# Redesigning an antibody against Sm D2

The target is small nuclear ribonucleoprotein Sm D2 from leotiomyceta.

Target sequence: MVDAKIQELMSKPRSELTEYEVAQVEEHELTTGPLSILQTAVRSRTQVLISCRNNRKILARVKAFDRHCNMVLENAKEMWTETPRLSNGSMGRKVNKDRFISKLFLRGDSVILVLLS

Starting antibody Fv, numbered sequentially along each chain: VH: DVQLQESGPSLVKPSQTLSLTCSVTGDTRRLVLWSWIRKFPGNRLEYMGYVTYKDDTLYNPSLKSRISITRDTSKNQYYLDLNSVTTEDTATYYCANNPPEYWGQGTLVTVSA VL: DIVLTQSPATLSVTPGNSVSLSCRASQSVFSLLHWYQQKSHESPRLLIKAASTRLSGIPSRFSGSGSGTDFTLSINSVETEDFGMYFCQQLFGDPWTFGGGTKLEIK

Predicted starting complex, target first:
């Protein structure tokens, strides 16, 4: 259950909050859900595993993030599976693929799940 | 830390719906994933599915249209509904979070006439 | 589904000896594999994540290695508290799947 005081503050425009109240809301946001995972990962420089809506998994270090889970990732390993079409038109065996991406911007709306690795 | 506890019936008749509740207490702020896992007689584990903090779900295809996982954040609870059970659904059911770092104690559910 | 085959099914060992438990995947799961311990009448406990990363509080005698399809959990100098079931779980393919387990028992 979210603290009733914090819930009240989150219902107001940021312009109506004191600087102290903004800090309280931001602390709550950083300690809740995936933002707390991302904050921990940035601070400890540990990798995260990210499941994306396009059936890709990404292992990467998080350089920066925002409250919408948009992320700047470094040294990302993107992993997925393909099913190739054979020359006779049938589906072949699944093949695992990966690629390295030195720096990647990831939109938060494509993120299903973030885990510390 | 985080504590999970399963609750619900221990005996369910075939063709009925198995409904379980997981109550979550403690420091729940870092939780992002709410799962159900079951262990069959003979020690085989099955990941049944999960729901995320965005309410995205993933269900094991073997359970497809029979399974529903939902949550009520105001009560710090989440639920398993498994429709049309058979004796093959007899298992110990676990709820688990943050996959799966925190586990409930498990509850044995027997499906028999 | 990605099938995880654990071997041996049962491993009998005298405390103090070292053992290795195998988990083989039907296709590559990269390093996305977890190891769990489950003692009688207890819930599973996560030991190793991402093939080789030991969780805080897990004794250093536990270690994991491998990538792709072949993974190993090693227990150096088995203690009496280590007896029980060990499961691997992959997190690459949907659905997530578990291995069949290895029972570690006293010889």
């Amino acid at each position: 259950m979210v603290d009733a005081k914090i819930q009240e503050l989150m219902s107001k425009p940021r312009s109506e909050l004191t600087e102290y109240e903004v800090a309280q809301v931001e602390e709550h946001e950083l300690t809740t859900g995936p933002l707390s995972i991302l904050q921990t990962a940035v601070r400890s420089r540990t990798q995260v595993l990210i499941s994306c809506r396009n059936n890709r998994k990404i292992l990467a270090r998080v350089k920066a993030f925002d409250r919408h889970c948009n992320m700047v990732l470094e040294n990302a390993k993107e992993m997925w599976t393909e099913t190739p079409r054979l020359s006779n038109g049938s589906m072949g065996r699944k093949v695992n693929k990966d690629r390295f991406i030195s720096k990647l911007f990831l939109r938060g709306d494509s993120v299903i799940l973030v885990l510390l690795s | 830390d985080v504590q999970l506890q399963e609750s619900g019936p221990s005996l369910v008749k075939p063709s009925q719906t198995l409904s379980l509740t997981c109550s979550v207490t403690g420091d729940t702020r870092r939780l992002v994933l709410w799962s159900w896992i079951r262990k069959f007689p003979g020690n085989r584990l099955e990941y049944m599915g999960y729901v995320t903090y965005k309410d995205d779900t993933l269900y094991n295809p073997s359970l497809k249209s029979r399974i529903s996982i939902t949550r009520d954040t105001s009560k710090n609870q989440y639920y398993l509904d498994l429709n049309s059970v058979t004796t093959e659904d007899t298992a110990t059911y676990y709820c688990a979070n943050n996959p799966p770092e925190y586990w409930g104690q498990g509850t044995l559910v027997t499906v028999s006439a | 589904d990605i099938v995880l085959t654990q071997s041996p099914a049962t491993l009998s060992v005298t405390p103090g000896n070292s053992v290795s438990l195998s988990c083989r995947a039907s296709q590559s799961v990269f390093s996305l594999l977890h190891w769990y311990q489950q003692k009688s009448h207890e819930s599973p406990r996560l030991l190793i994540k991402a093939a080789s990363t030991r969780l805080s509080g897990i004794p250093s005698r536990f270690s994991g290695s491998g990538s792709g399809t072949d993974f190993t959990l090693s227990i150096n100098s088995v203690e009496t508290e280590d007896f029980g079931m060990y499961f691997c779980q992959q997190l690459f393919g949907d659905p997530w799947t578990f291995g069949g387990g290895t029972k570690l028992e006293i010889k």

Every structure and change in binding here is a prediction, not a measurement.

## Heavy Y53L and light D94N

Q: Heavy Y53 in CDR-H2 rests against target P34, and light D94 in CDR-L3 grazes target K57. Do Y53L and D94N improve the fit?

A: No, predicted binding worsens. The mutant cannot be placed reliably, so the starting design remains the current lead. Losing a ring against proline or a negative charge near lysine could each hurt.

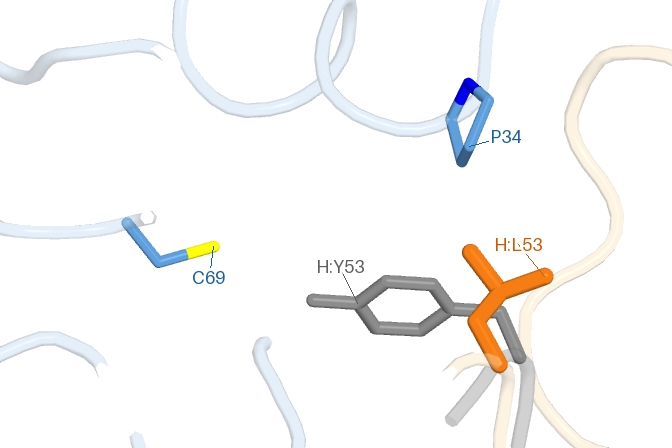
Heavy Y53L near target P34 and C69, with the old side chain gray, the new one orange and target residues blue. Throughout, dashed lines are the polar contacts of just the one model drawn; the description keeps to bonds found in a majority of the models.

## Heavy R30Y and heavy T52I

Q: Heavy R30 in CDR-H1 brushes target G33, S36 and I37, while heavy T52 in CDR-H2 just reaches target I112. Do R30Y and T52I make a weaker or stronger partner?

A: Much weaker, the prediction says, with no trustworthy pose. The old contacts are too light to explain this, though either new side chain might crowd its surroundings.

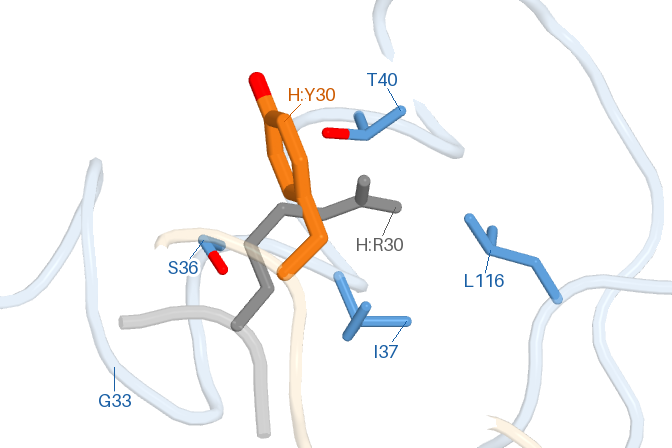
Heavy R30Y beside target G33, S36, I37 and T40.

## Light S28D and light F92Y

Q: Light S28 in CDR-L1 touches target N96 and shares a backbone hydrogen bond with it. Light F92 in CDR-L3 nestles among target K57, M79, W80 and N96, with a backbone hydrogen bond to K57. True or false: S28D with F92Y weakens binding.

A: True, predicted binding falls sharply, and the placement becomes uncertain. A snug phenylalanine site may have no room for a hydroxyl, although the new charge could also be responsible.

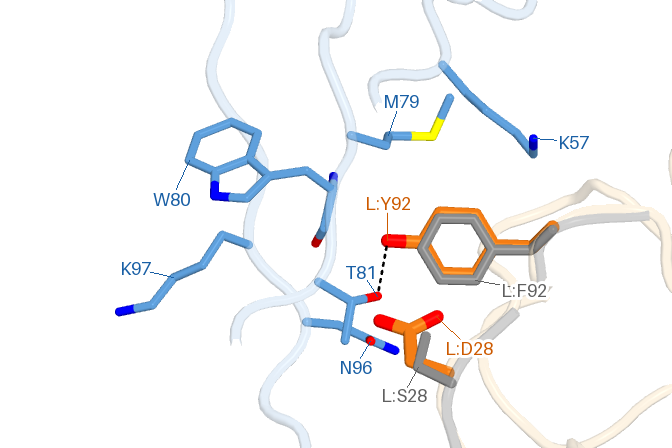
Light F92Y and S28D with target K57, M79, W80 and N96.

## Light L32Y and light F92Y

Q: Light L32 in CDR-L1 lies against target L49 and M79, the methionine that light F92 also touches. Is L32Y with F92Y a gain, a loss or neutral?

A: A large predicted loss, without a dependable pose. Both replacements add bulk and polarity around target M79, which may overfill this hydrophobic strand surface. F92Y is shared with the previous mutant, making it a suspect, but it is never tested alone.

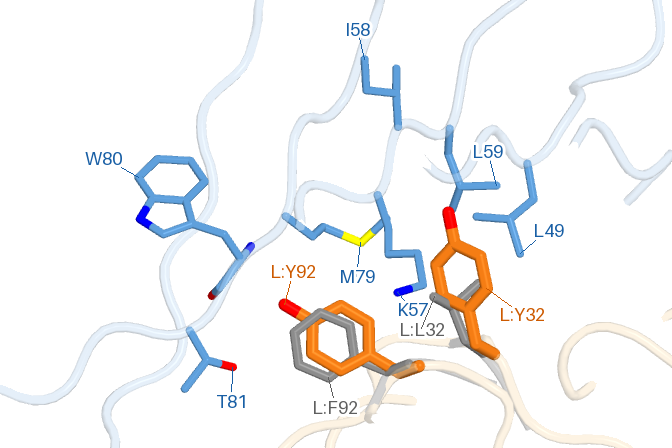
Light L32Y and F92Y, laid onto the lead's pose, near target L49, K57, M79 and W80.

## Light L91Q and light F92L

Q: Light L91 in CDR-L3 skims target K57 and L115, next door to light F92 and its contacts around target M79. Should L91Q with F92L bind worse than the current lead?

A: Yes, it is expected to bind worse, and its position is unresolved. Leucine keeps light 92 hydrophobic but may not replace a flat ring, while glutamine makes its neighbour polar.

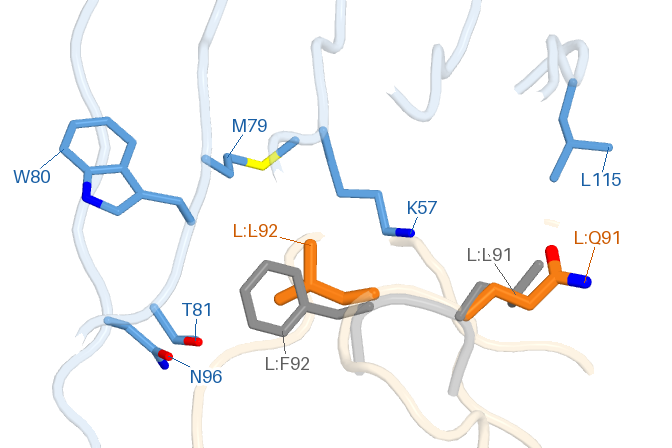
Light F92L and L91Q among target K57, M79, W80 and L115.

## Heavy L33I and light S31N

Q: Heavy L33 in CDR-H1 leans on target L113, and light S31 in CDR-L1 has a faint contact with target L59. Do L33I and S31N improve complementarity?

A: No, modelled binding worsens, and no convincing pose emerges. Isoleucine branches closer to the backbone than leucine and may meet target L113 less well, though asparagine's part cannot be separated.

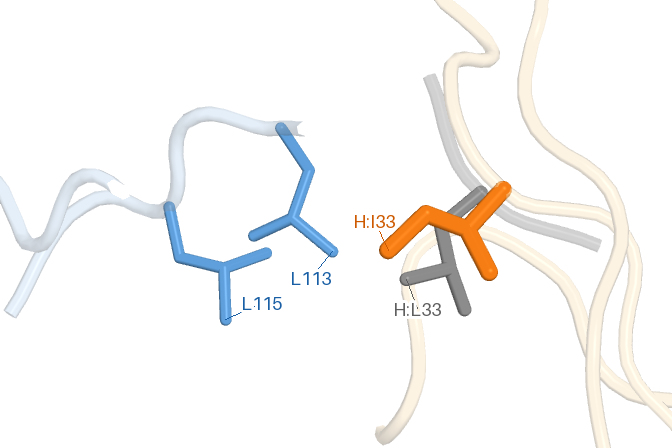
Heavy L33I beside target L113 and L115.

## Light F30Q and light F92H

Q: Light F30 in CDR-L1 spreads across target K77, M79, N96 and D98, sharing M79 and N96 with light F92. Is the F30Q and F92H mutant a weaker or stronger partner?

A: Far weaker, by prediction, and it cannot be positioned with confidence. Making both phenylalanines polar probably strips the hydrophobic cover from target M79.

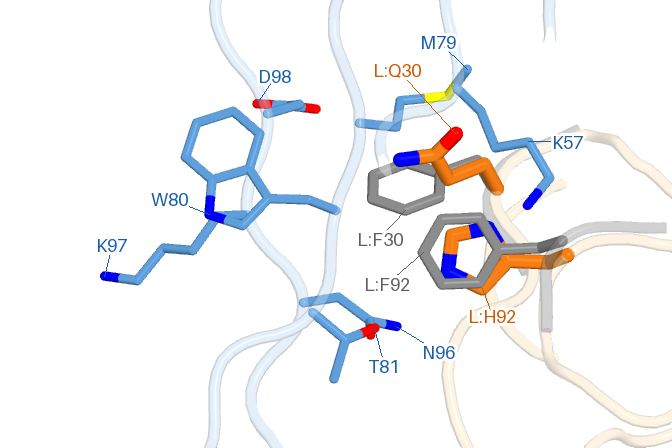
Light F92H and F30Q, overlaid on the lead's pose, with target K57, M79, W80, N96 and D98.

## Heavy R30S and light S31K

Q: Heavy R30 only brushes target G33, S36 and I37, as light S31 does target L59. True or false: R30S with S31K weakens binding.

A: False; predicted binding hardly shifts, and the lead stays. Heavy S30 grazes target T32 and G33, and light K31 finds no consistent partner. Light L32 loses target M79, and light K49 loses target S117. The arginine appears dispensable, unless opposing effects cancel.

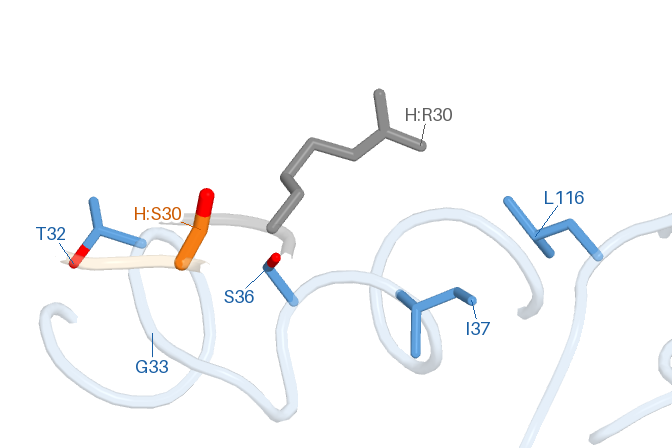
Heavy R30S near target T32, G33, S36 and I37.

## Light V29N and light S31Q

Q: In CDR-L1, light V29 makes no lasting target contact, and light S31 just reaches target L59. Is V29N with S31Q a gain, a loss or neutral?

A: A large computed loss, with no reliable placement. Target contacts do not explain it. The valine may support the loop from within, a job that suits polar asparagine poorly.

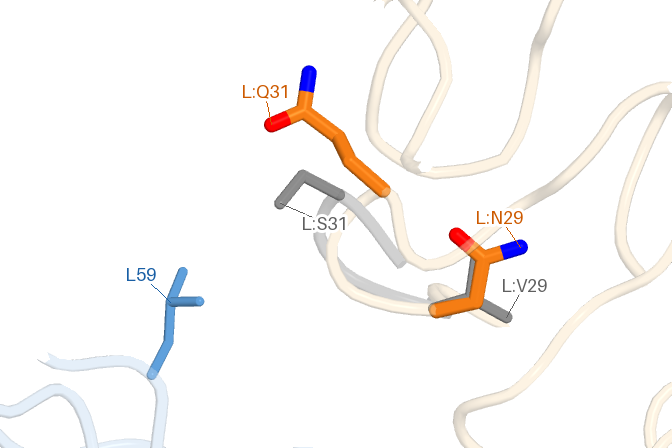
Light V29N and S31Q with target L59.

## Heavy R30L and light A50Y

Q: Heavy R30 skims target G33, S36 and I37, while light A50 in CDR-L2 has no stable contact. Should R30L with A50Y bind worse than the current lead?

A: No, it is predicted to bind better and becomes the lead, carrying both replacements forward. Heavy L30 settles against target S36 and I37, and light Y50 reaches target L49 and S117. Heavy R29 gains a backbone hydrogen bond with target S36 and heavy V32 meets target L113, though heavy P99 loses target L115. Both new side chains plausibly fill underused space, so neither gets sole credit.

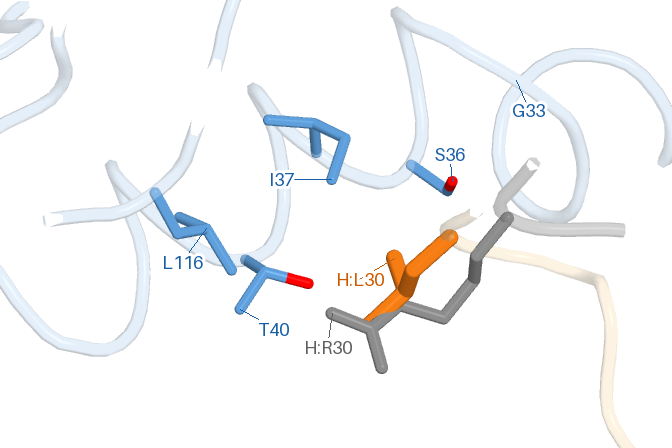
Heavy R30L alongside target G33, S36, I37 and T40.

## Heavy R29Y and heavy V32I

Q: In CDR-H1, heavy R29 makes backbone hydrogen bonds with target G33 and S36, and heavy V32 touches target G33 and L113. Do R29Y and V32I improve the fit?

A: No, predicted binding worsens. Heavy Y29 meets target T32 without those hydrogen bonds, and heavy I32 shifts to target I37 and V114. Heavy Y50 picks up target L113, but heavy L33 loses it, and heavy L30 leaves target S36 and I37. The loop seems to be pushed out of position.

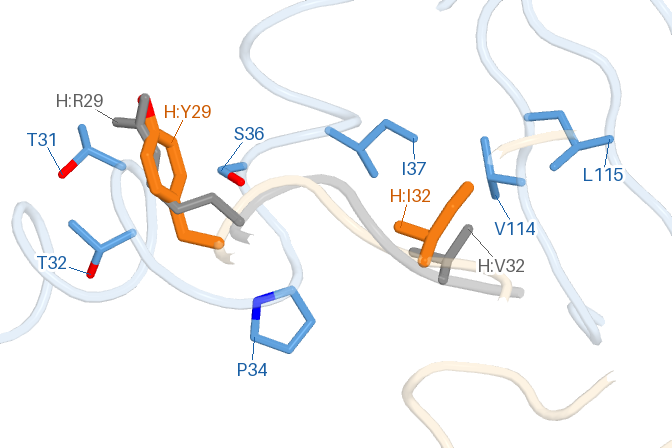
Heavy V32I and R29Y near target T32, S36, I37 and V114.

## Heavy V32L and light F30V

Q: Heavy V32 sits against target G33 and L113, and light F30 belongs to the cluster around target M79. Do V32L and F30V make a weaker or stronger partner?

A: Much weaker in the model, which finds no credible pose. Leucine, like isoleucine, may be too large at heavy 32, while valine may cover too little at light 30.

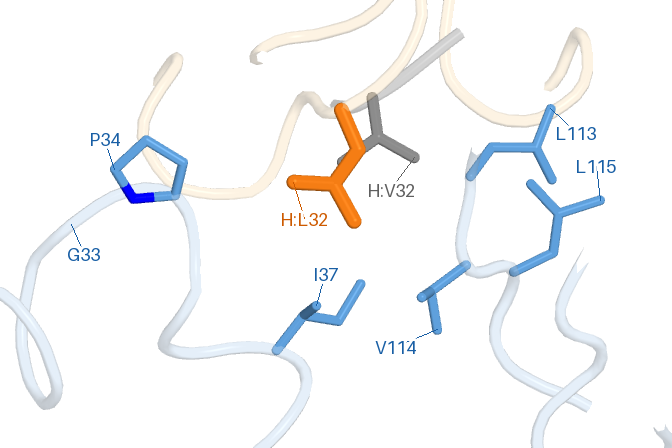
Heavy V32L among target G33, P34, I37 and L113.

## Heavy L30Q and light S31R

Q: Heavy L30 rests on target S36 and I37, and light S31 grazes target L59. True or false: L30Q with S31R weakens binding.

A: False, predicted binding strengthens, and both replacements join the lead. Heavy Q30 keeps leucine's contacts and adds hydrogen bonds to target T40 and the backbone of target S36. Light R31 hydrogen-bonds to target Q47, and heavy P99 regains target L115. Glutamine seems suited to this partly polar helix, and arginine may reach a partner that lysine missed, though their contributions are not separated.

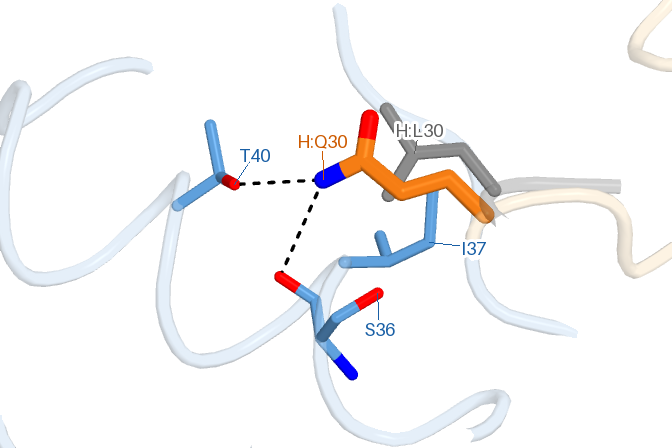
Heavy L30Q against target S36, I37 and T40.

## Light F30V and light L32Y

Q: Light F30 and L32 both touch target M79, with the leucine also meeting target L49. Is F30V with L32Y a gain, a loss or neutral?

A: A large predicted loss, and the pose is uncertain. Each replacement has already appeared in a much weaker mutant, suggesting that the shapes here matter and a ring cannot simply move along the loop.

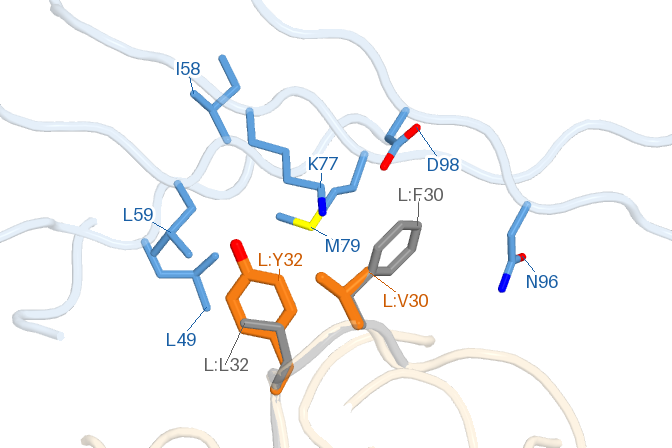
Light L32Y and F30V, superimposed on the lead's pose, near target L49, K77, M79 and N96.

## Heavy P99G and light Q27L

Q: Heavy P99 in CDR-H3 lies against target L115, and light Q27 in CDR-L1 brushes target N96. Should P99G with Q27L bind worse than the current lead?

A: No, it is expected to bind better, and both replacements are kept. Heavy G99 only grazes target L115, but heavy N98 takes up that contact. Light L27 meets target K94, light F30 gains target K97, and light R31 adds a hydrogen bond to target S117. Glycine may let its loop relax, while leucine may suit lysine's hydrocarbon stem; either could drive the gain.

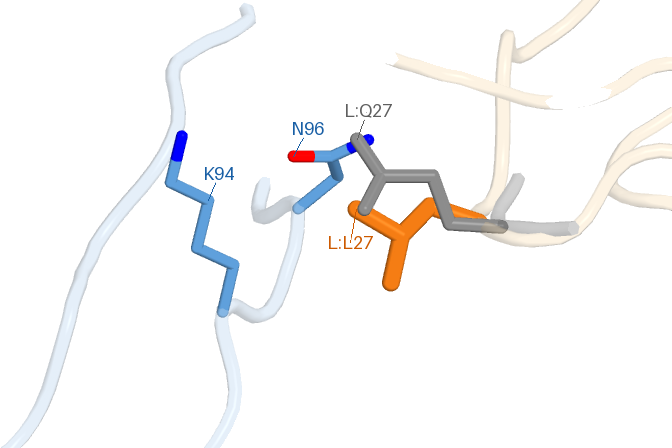
Light Q27L beside target K94 and N96.

## The best design

That last mutant is the best overall, with a confidently modelled interface and far better predicted binding than the start. It carries heavy R30Q and P99G, plus light Q27L, S31R and A50Y.

Final sequence: VH: DVQLQESGPSLVKPSQTLSLTCSVTGDTRQLVLWSWIRKFPGNRLEYMGYVTYKDDTLYNPSLKSRISITRDTSKNQYYLDLNSVTTEDTATYYCANNGPEYWGQGTLVTVSA VL: DIVLTQSPATLSVTPGNSVSLSCRASLSVFRLLHWYQQKSHESPRLLIKYASTRLSGIPSRFSGSGSGTDFTLSINSVETEDFGMYFCQQLFGDPWTFGGGTKLEIK

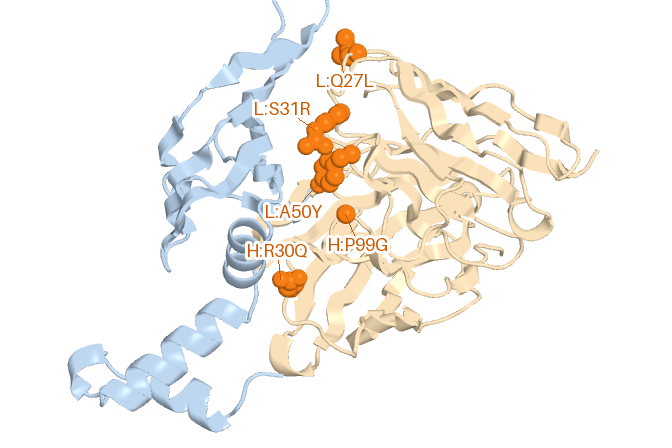
The final complex, with the target pale blue, the binder pale orange and side chains that differ from the start as orange spheres.

## What this target wants

The predictions favor a preserved hydrophobic core: phenylalanines at light 30 and 92 and leucine at light 32 around target M79, with compact heavy V32 and L33 against target L113. Heavy Y53 covers target P34, heavy R29 holds target G33 through its backbone, and heavy D56 and light D94 form salt bridges with target R53 and K57.

The predicted gains come mostly where contact was faint or absent. They favor hydrogen-bonding glutamine at heavy 30, long arginine at light 31, tyrosine at light 50 against target L49 and the C-terminus, and leucine at light 27 together with glycine at heavy 99.

The predictions argue against resizing the core residues or making them polar, enlarging heavy 32, and putting a polar side chain at light 29. Since every mutant pairs two replacements, these preferences for individual positions remain inferences.